Mutating a nanobody against a FadR family regulator

The target was a FadR family transcriptional regulator from Enterobacteriaceae.

Target sequence: MLIPEIKQERLYQKIANLIIKLINDNVFPPGSFLPPERELAKQLGVSRSSLREALIVLEISGWIIIQSGNGIIVSDNKHSPVDYTIEEILYVRDLVDSHCARLAALANNETIINKIELLHFRMENSIHENNVAEFYMLDKQFHLTISEASHNRVLLDMSRMLWEQRVNIPYAGLDKRSGDKNVLIKLNQQHKAIIEAIRAGNADNALQRALLHLKYVREIIGY

Starting nanobody: QVQLQESGGGLVQPGGSLRLSCAASGFDLDLYVFGWFRQAPGKEREFVAASRPVFDTANYADSVKGRFTISTDNAKNTVYLQMNSLNSGDTAVYYCAAALILVFDVDEPEDYKYWGQGTQVTVSS

The two are predicted to dock like this:
């Protein structure tokens, strides 16, 4: 019997989880400003680059709002958590993401497909640079661009709403497993498979590959 | 109710080693900075080392860098100070202290809210 490998948390994940704990303990109350990035990095004893990586993931996960030039606000949980469960969100993503991929293949819009391919390439580079926060930022853009490629404005609006609901840590880069390089590689291989089906105009294959991708997402977060 | 309790002090020969322990009963180690300070007779309390267990990071006074190592054991809720290559200048009462994680200056004793009773370390002449 093999002892399971215990994955060690990356520094940005430790910083992000600590900030979440401070938010939950009302050290940083909802609606309040965080200290400026330089000051907070000093207070925590971490580099500005490590803190920035944590802040990006916190914004993606809906814990904070970064206002260009105006600081960082702790999200009001009364807005973000409508108490949707992860399973409820993923169930609807199965429907929306898979049909967006199907419709993108039928539309076969070369300009948008090229944009999707560029996002995949940038995600590949982020894996090589060990930049997990950038990977998940590009991941969001990748899926939203496929939703644009469906040429159905209602599906696009539904996809945007789903991504705003980022209902739980630990997925989106905050969980140990979601930050693992092998996981990122496999996620991006699945992204490539979806692109290939879309470019080939194979609507049924695009739909199935989107569903397989979301099945893997469930396995990463333990659903 | 939180409490810091030092142990492991004693008499040691120059060049010797000693490990101090600080039991941090009731503390969530992730929310605190833990510091070691020392006070020799007739002198002010002096910073030795600090740890942020949540990040596995440490800061050391210049006088102890390379000789002392601060560490933590989360399972035992205990902070350690491994002291090597001891000399007569290390003779002092050593105090364990804790401050909330958001501190500007880990070497300022005024930033630490919680203090242990101290443990004597004596390096024989």
């Amino acid at each position: 019997m093999l002892i399971p490998e215990i994955k060690q948390e990356r520094l940005y994940q430790k910083i992000a989880n600590l900030i979440i704990k401070l938010i939950n303990d009302n050290v940083f109350p909802p609606g309040s400003f965080l200290p400026p990035e330089r000051e907070l990095a000093k207070q925590l004893g971490v580099s500005r680059s490590s803190l920035r990586e944590a802040l990006i993931v916190l914004e993606i996960s809906g814990w904070i709002i970064i206002q260009s030039g105006n600081g960082i606000i702790v999200s009001d949980n009364k807005h973000s958590p409508v108490d949707y469960t992860i399973e409820e969100i993923l169930y609807v993503r199965d429907l929306v993401d898979s049909h967006c991929a199907r419709l993108a293949a039928l539309a076969n819009n070369e300009t948008i497909i090229n944009k999707i391919e560029l996002l995949h390439f940038r995600m590949e580079n982020s894996i090589h640079e060990n930049n997990v926060a950038e990977f998940y930022m590009l991941d969001k853009q990748f899926h939203l661009t496929i939703s644009e490629a469906s040429h159905n404005r209602v599906l696009l609006d539904m996809s945007r709403m789903l991504w705003e609901q980022r209902v739980n840590i630990p997925y989106a880069g905050l969980d140990k497993r979601s930050g693992d390089k092998n996981v990122l590689i496999k996620l991006n291989q699945q992204h490539k498979a979806i692109i290939e089906a879309i470019r080939a105009g194979n609507a049924d294959n695009a739909l199935q590959r989107a569903l397989l991708h979301l099945k893997y997402v469930r396995e990463i977060i333990g659903y | 109710q939180v409490q810091l309790q030092e142990s492991g002090g004693g008499l040691v020969q120059p060049g010797g080693s000693l490990r101090l322990s600080c039991a941090a009963s009731g503390f969530d180690l992730d929310l605190y900075v833990f510091g070691w300070f020392r006070q020799a007779p007739g002198k002010e309390r002096e910073f030795v080392a600090a740890s942020r267990p949540v990040f596995d990071t440490a800061n050391y006074a210049d006088s102890v860098k390379g000789r002392f190592t601060i560490s933590t054991d989360n399972a035992k809720n205990t902070v350690y100070l491994q002291m090597n290559s001891l000399n007569s200048g290390d003779t002092a009462v050593y105090y364990c202290a804790a401050a909330l994680i958001l501190v500007f200056d880990v070497d300022e004793p005024e930033d630490y809210k919680y203090w242990g009773q101290g443990t004597q370390v004596t390096v024989s002449s």

All structures and outcomes here were computed predictions, untested by experiment.

The first mutant combined F55G in CDR2 with V103L in CDR3, numbering sequentially along the chain. Phe55 lay against the target's Leu11, Lys14, Ile15, Leu18, Leu44 and Val46, while Val103 only grazed its Lys42 and Gln43. Versus the starting design, the pair was predicted to bind far worse. No reliable binding mode emerged. Glycine would leave a largely hydrophobic patch uncovered, a plausible cause, though V103L may have contributed.

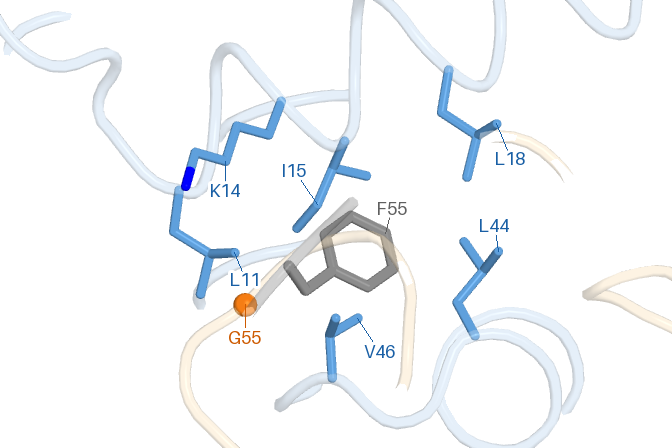
F55G laid onto the earlier pose, with the old side chain gray, the new residue orange, and target Leu11, Lys14, Ile15, Leu18, Leu44 and Val46 blue. These views use one predicted model apiece and draw its polar contacts as dashes; a bond that most other predictions lack is treated as absent in the text.

I101L changed a CDR3 isoleucine that rested on the target's Leu18 and Leu22. This mutation sharply weakened predicted affinity, and the nanobody could no longer be placed with confidence. Leucine is just as large and about as greasy, so the position probably depended on shape, with isoleucine's branch near the backbone fitting the target helix or steadying the loop.

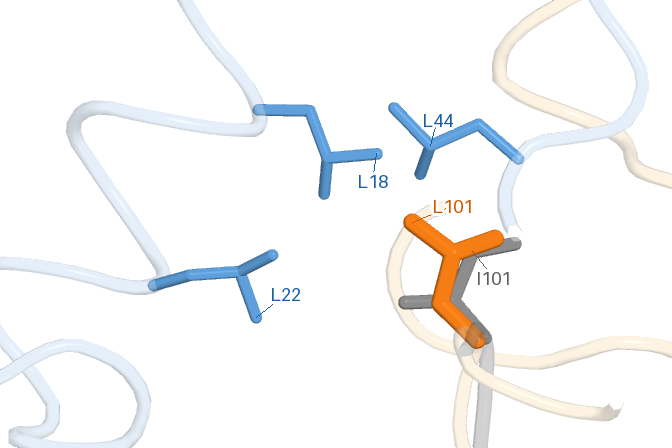
I101L laid onto the earlier pose, beside target Leu18, Leu22 and Leu44.

Next, R52E was paired with L102Q. In CDR2, Arg52 hydrogen-bonded to the backbone of target Gln43 and Leu44 and leaned on Leu44; in CDR3, Leu102 nestled among target Leu22, Phe28, Gln43 and Leu44. The mutations rendered the modelled binder far less potent, with no convincing pose. Glutamate cannot donate arginine's hydrogen bonds, and glutamine puts a polar amide on a mostly nonpolar surface, so either could have been responsible.

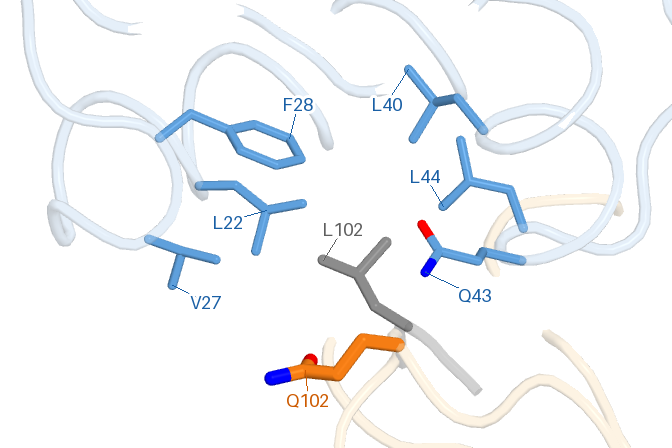
L102Q laid onto the earlier pose, among target Leu22, Val27, Phe28, Leu40, Gln43 and Leu44.

L31W and V54Q altered Leu31 in CDR1, which lay against target Lys21, and Val54 in CDR2, which brushed target Lys14 and Leu18. Together they pushed predicted binding steeply downward. The complex was too uncertain to read contacts from. Tryptophan may have been too bulky beside the helix, or glutamine too polar near target Leu18.

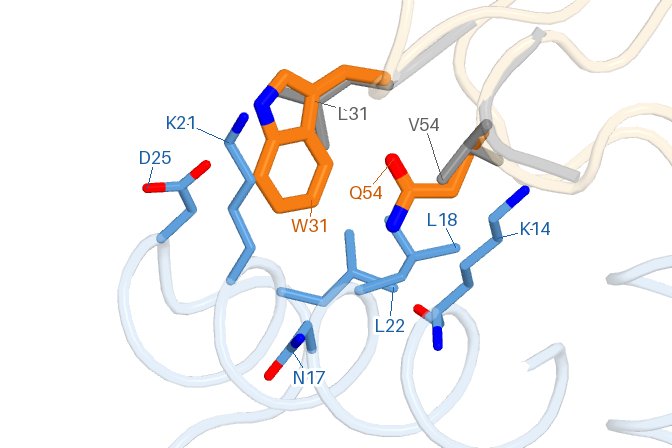
L31W and V54Q laid onto the earlier pose, near target Lys14, Leu18, Lys21 and Asp25.

F104V and D111K both fell in CDR3, where Phe104 rested on target Glu39 and Gln43 and Asp111 had no lasting contact with the target. Versus the running best, still the starting design, this mutant was predicted to bind better, and both mutations were carried forward. Val104 sat against target Lys42 and Gln43, while Lys111 found no steady partner. The smaller side chain may have suited this polar stretch of helix, or the charge reversal may have acted indirectly; their effects were not separated.

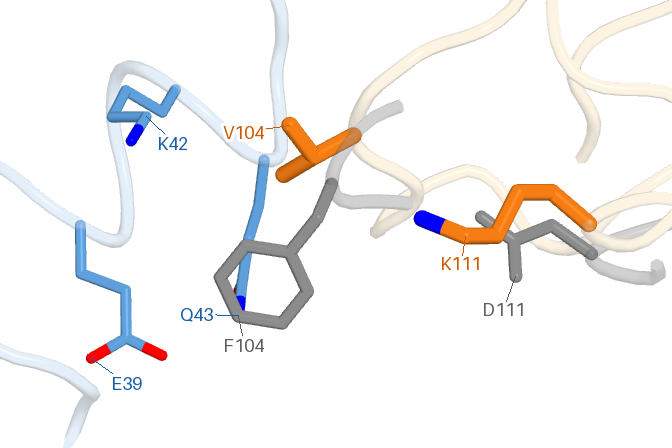
F104V and D111K, with target Glu39, Lys42 and Gln43.

L31K replaced only the CDR1 leucine lying against target Lys21. It improved predicted affinity and joined the running best. Lys31 kept that contact and added a salt bridge to target Asp25, while the binder's Ile101 picked up target Leu44. Lysine probably suited the site because its hydrocarbon stem could stand in for leucine while its charged tip reached the acid a helical turn along.

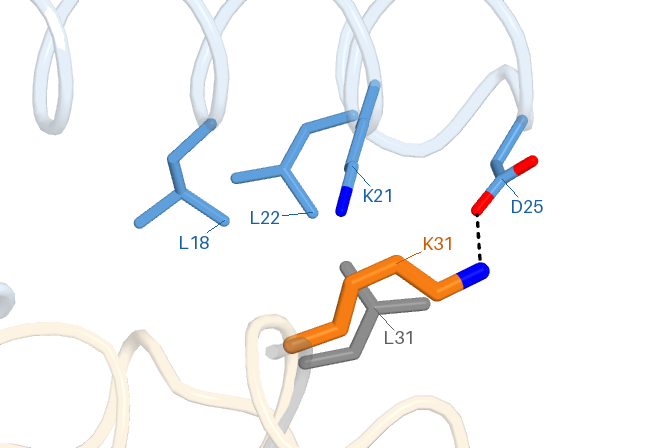
L31K, with target Leu18, Lys21, Leu22 and Asp25.

K31L with V54W put leucine back where Lys31 engaged target Lys21 and Asp25, and enlarged the valine that skimmed target Lys14 and Leu18. The combination made the binder far less potent in the prediction, and its position on the target became uncertain. Losing the salt bridge probably cost something, but the same sequence with Leu31 and Val54 had docked before. That implicated tryptophan, perhaps too large for the space at position 54.

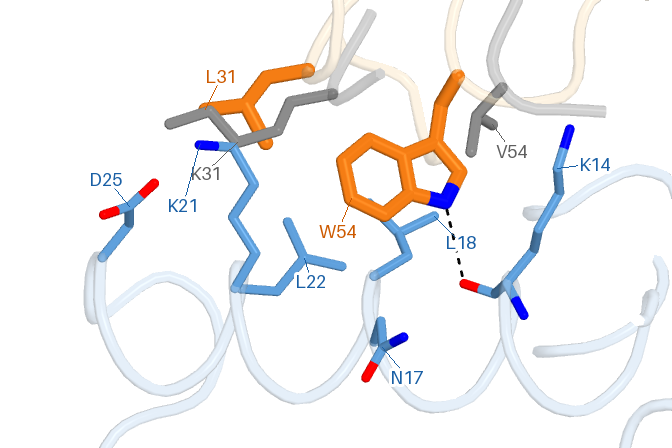
K31L and V54W, near target Lys14, Leu18, Lys21 and Asp25.

D30S came with R52P. In the running best, Asp30 of CDR1 formed a salt bridge with target Lys21, and Arg52 still held the backbone of target Gln43 and Leu44. These mutations drove computed binding far down, leaving no trustworthy pose. Serine lacks the charge for a salt bridge, while proline cannot donate hydrogen bonds and might distort CDR2. Any of these could have mattered.

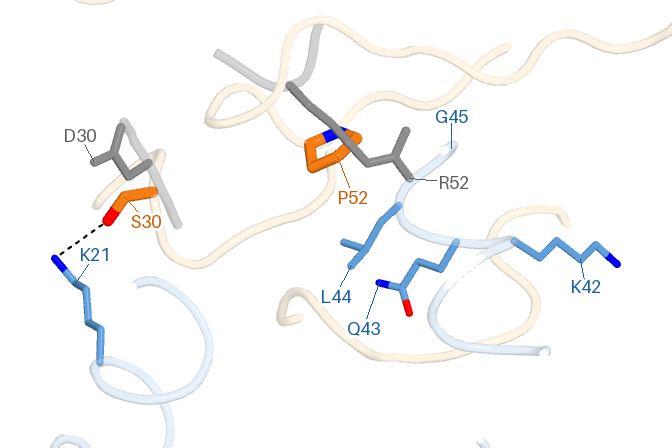
R52P and D30S, with target Lys21, Lys42, Gln43, Leu44 and Gly45.

A99V and E108R changed CDR3 residues that made no persistent contact with the target. Compared with the running best, the mutant was predicted to bind better, and both mutations were kept. Neither new side chain engaged the target steadily, but the binder's Val103 gained a main-chain hydrogen bond to the backbone of target Gln43. One or both mutations may have shifted the loop into a better position, though the contacts did not show how.

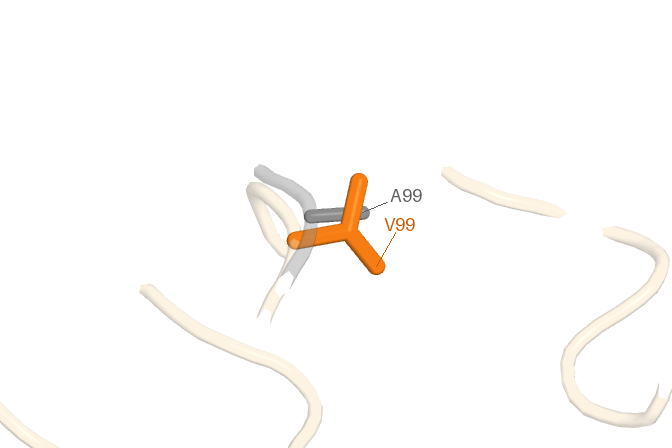
A99V, with no target residue close enough to be drawn.

R52E was then made alone, reversing the charge of the arginine that lay on target Leu44 and bonded to the backbone there and at Gln43. It greatly weakened predicted affinity, and no dependable complex remained. The target helix ends here, likely exposing carbonyl oxygens that would welcome arginine and repel a carboxylate. In this background, R52E needed no help from L102Q to disrupt the model.

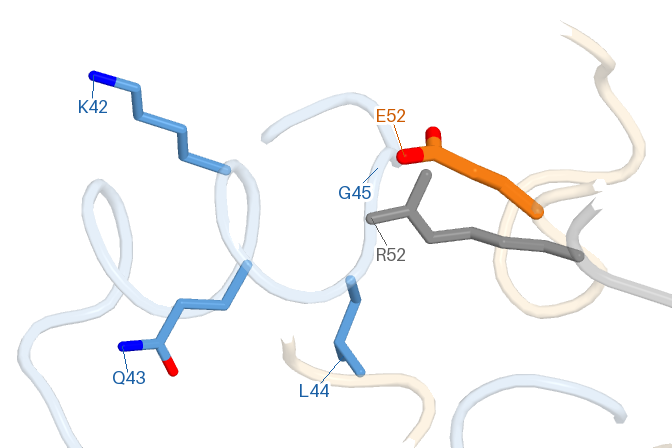
R52E laid onto the earlier pose, beside target Lys42, Gln43, Leu44 and Gly45.

F55M and V103M put methionine in place of both Phe55, on the target's hydrophobic patch, and Val103, with its backbone bond to target Gln43. They rendered the modelled binder far less potent. Met55 touched only target Ile15 and Val46, giving up Leu11, Lys14, Leu18 and Leu44, while Met103 lost the hydrogen bond and merely grazed target Lys42 and Gln43. A flexible chain apparently could not cover the patch as a broad ring did, although both losses may have counted.

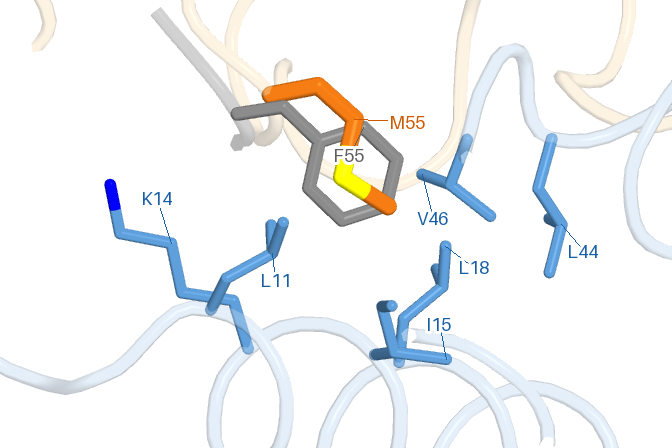
F55M, with target Leu11, Lys14, Ile15, Leu18, Leu44 and Val46.

F55K and V103N exchanged the same patch-covering ring and backbone-bonded valine for polar residues. Predicted binding fell steeply, and the nanobody had no well-defined placement. Burying a lysine among hydrophobic residues, close to the target's own Lys14, would probably be costly, but the asparagine's share could not be judged.

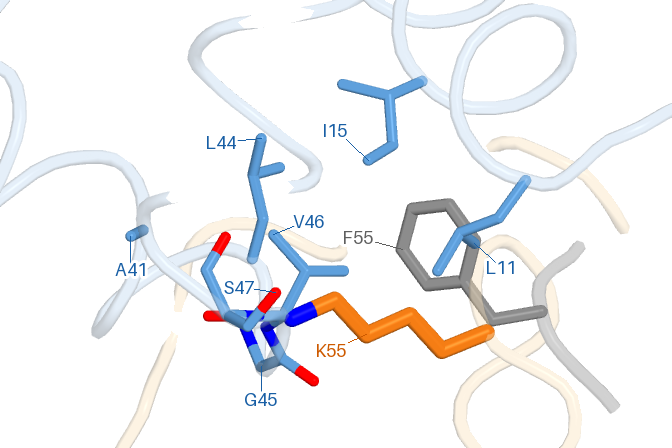
F55K laid onto the earlier pose, near target Leu11, Ile15, Leu44 and Val46.

I101T and V103T introduced threonines into CDR3, where Ile101 now rested on target Leu18 and Leu44 and Val103 bonded to target Gln43. Versus the running best, the pair was predicted to bind far worse. Thr103 preserved the backbone hydrogen bond, whereas Thr101 kept target Leu18 but lost Leu44. This pointed tentatively to position 101: threonine branches like isoleucine but is shorter and more polar, so branching alone seemed insufficient.

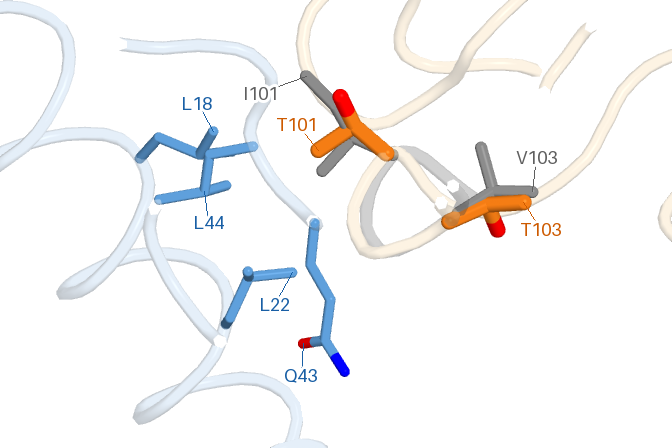
I101T and V103T, with target Leu18, Leu22, Gln43 and Leu44.

F55N and L102Y changed the ring on the patch around target Ile15 and the leucine seated among target Leu22, Phe28, Gln43 and Leu44. Computed affinity was much weaker, and no credible arrangement of the two proteins was found. Asparagine was probably too small and polar for its site, and tyrosine may have been too large for the other, but neither was tested alone.

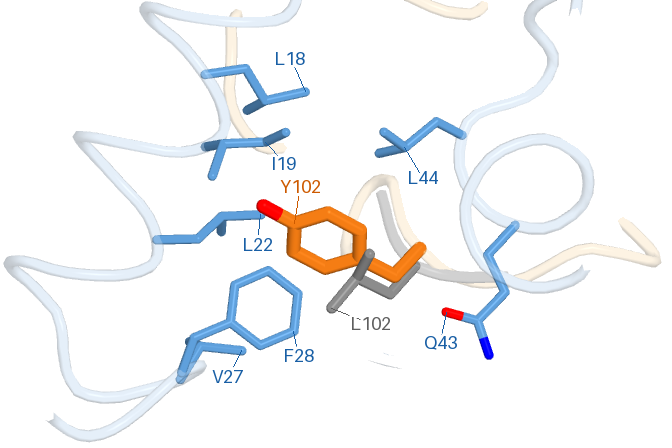
L102Y laid onto the earlier pose, near target Leu22, Val27, Phe28, Gln43 and Leu44.

R52N substituted a neutral amide for the arginine that reached the backbone of target Gln43 and Leu44. It left the binder far less potent in the prediction, without a reliable pose. Charge repulsion was therefore unlikely to be the whole explanation for R52E. Asparagine can donate hydrogen bonds, so the site seemed to need arginine's reach, its positive charge, or both.

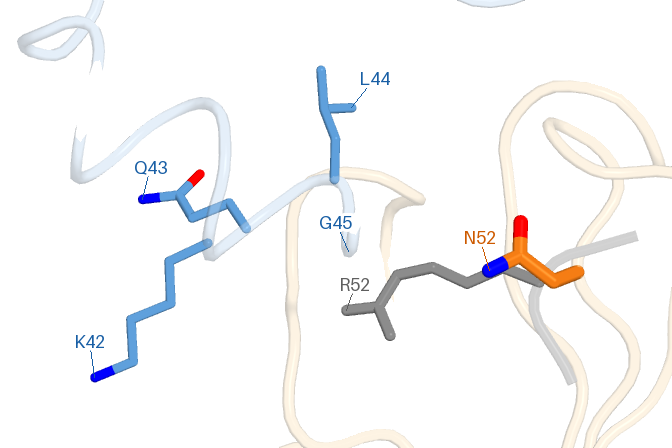
R52N, with target Lys42, Gln43, Leu44 and Gly45.

D30E and V103P lengthened the acid paired with target Lys21 and replaced the valine bonded to the backbone of target Gln43. Together they pushed predicted binding far downward. Glu30 kept the salt bridge, but Pro103 only brushed Gln43, and the neighbouring Leu102 came away from target Leu22 and Leu44. Proline has no amide hydrogen and restricts the main chain, so a reshaped CDR3 seemed the likelier cause, though D30E could not be cleared.

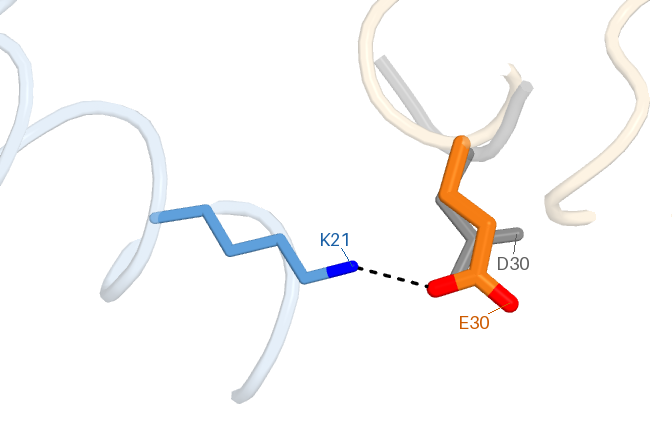
D30E, with target Lys21.

The best design overall carried L31K, A99V, F104V, E108R and D111K. It was predicted to bind far better than the starting nanobody, with moderate confidence in the modelled interface.

Final nanobody: QVQLQESGGGLVQPGGSLRLSCAASGFDLDKYVFGWFRQAPGKEREFVAASRPVFDTANYADSVKGRFTISTDNAKNTVYLQMNSLNSGDTAVYYCAAVLILVVDVDRPEKYKYWGQGTQVTVSS

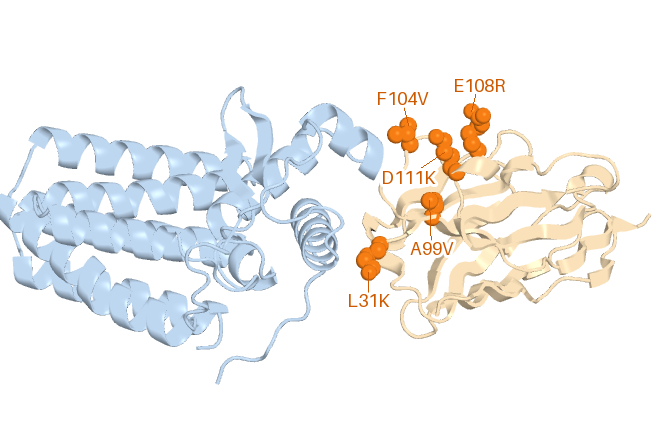
The whole final complex, with the target pale blue, the binder pale orange, and side chains that differ from the start as orange spheres.

Against this target, the predictions favored a closely fitted hydrophobic centre. That meant an aromatic Phe55 over the patch around target Ile15, Leu18 and Val46, a branched, nonpolar Ile101 on target Leu18 and Leu44, and an aliphatic Leu102 against target Leu22, Phe28 and Leu44, with the binder's Leu100 alongside on target Val27. At the helix end around target Gln43, they favored a long, positive hydrogen-bond donor in Arg52, a backbone able to bond at position 103, and a compact Val104. In CDR1, they favored complementary charges, with Asp28 and Asp30 facing target Lys21 and Lys31 reaching target Asp25. Val99, Arg108 and Lys111 made no steady contacts and, like Val104, were supported only as members of pairs.

The predictions argued most directly against shortening Arg52 to a neutral or acidic residue and against reshaping Ile101, even to leucine. Paired mutations also suggested avoiding a nonaromatic residue at binder position 55, a polar or oversized one at 102, extra bulk at 54, and proline at 52 or 103.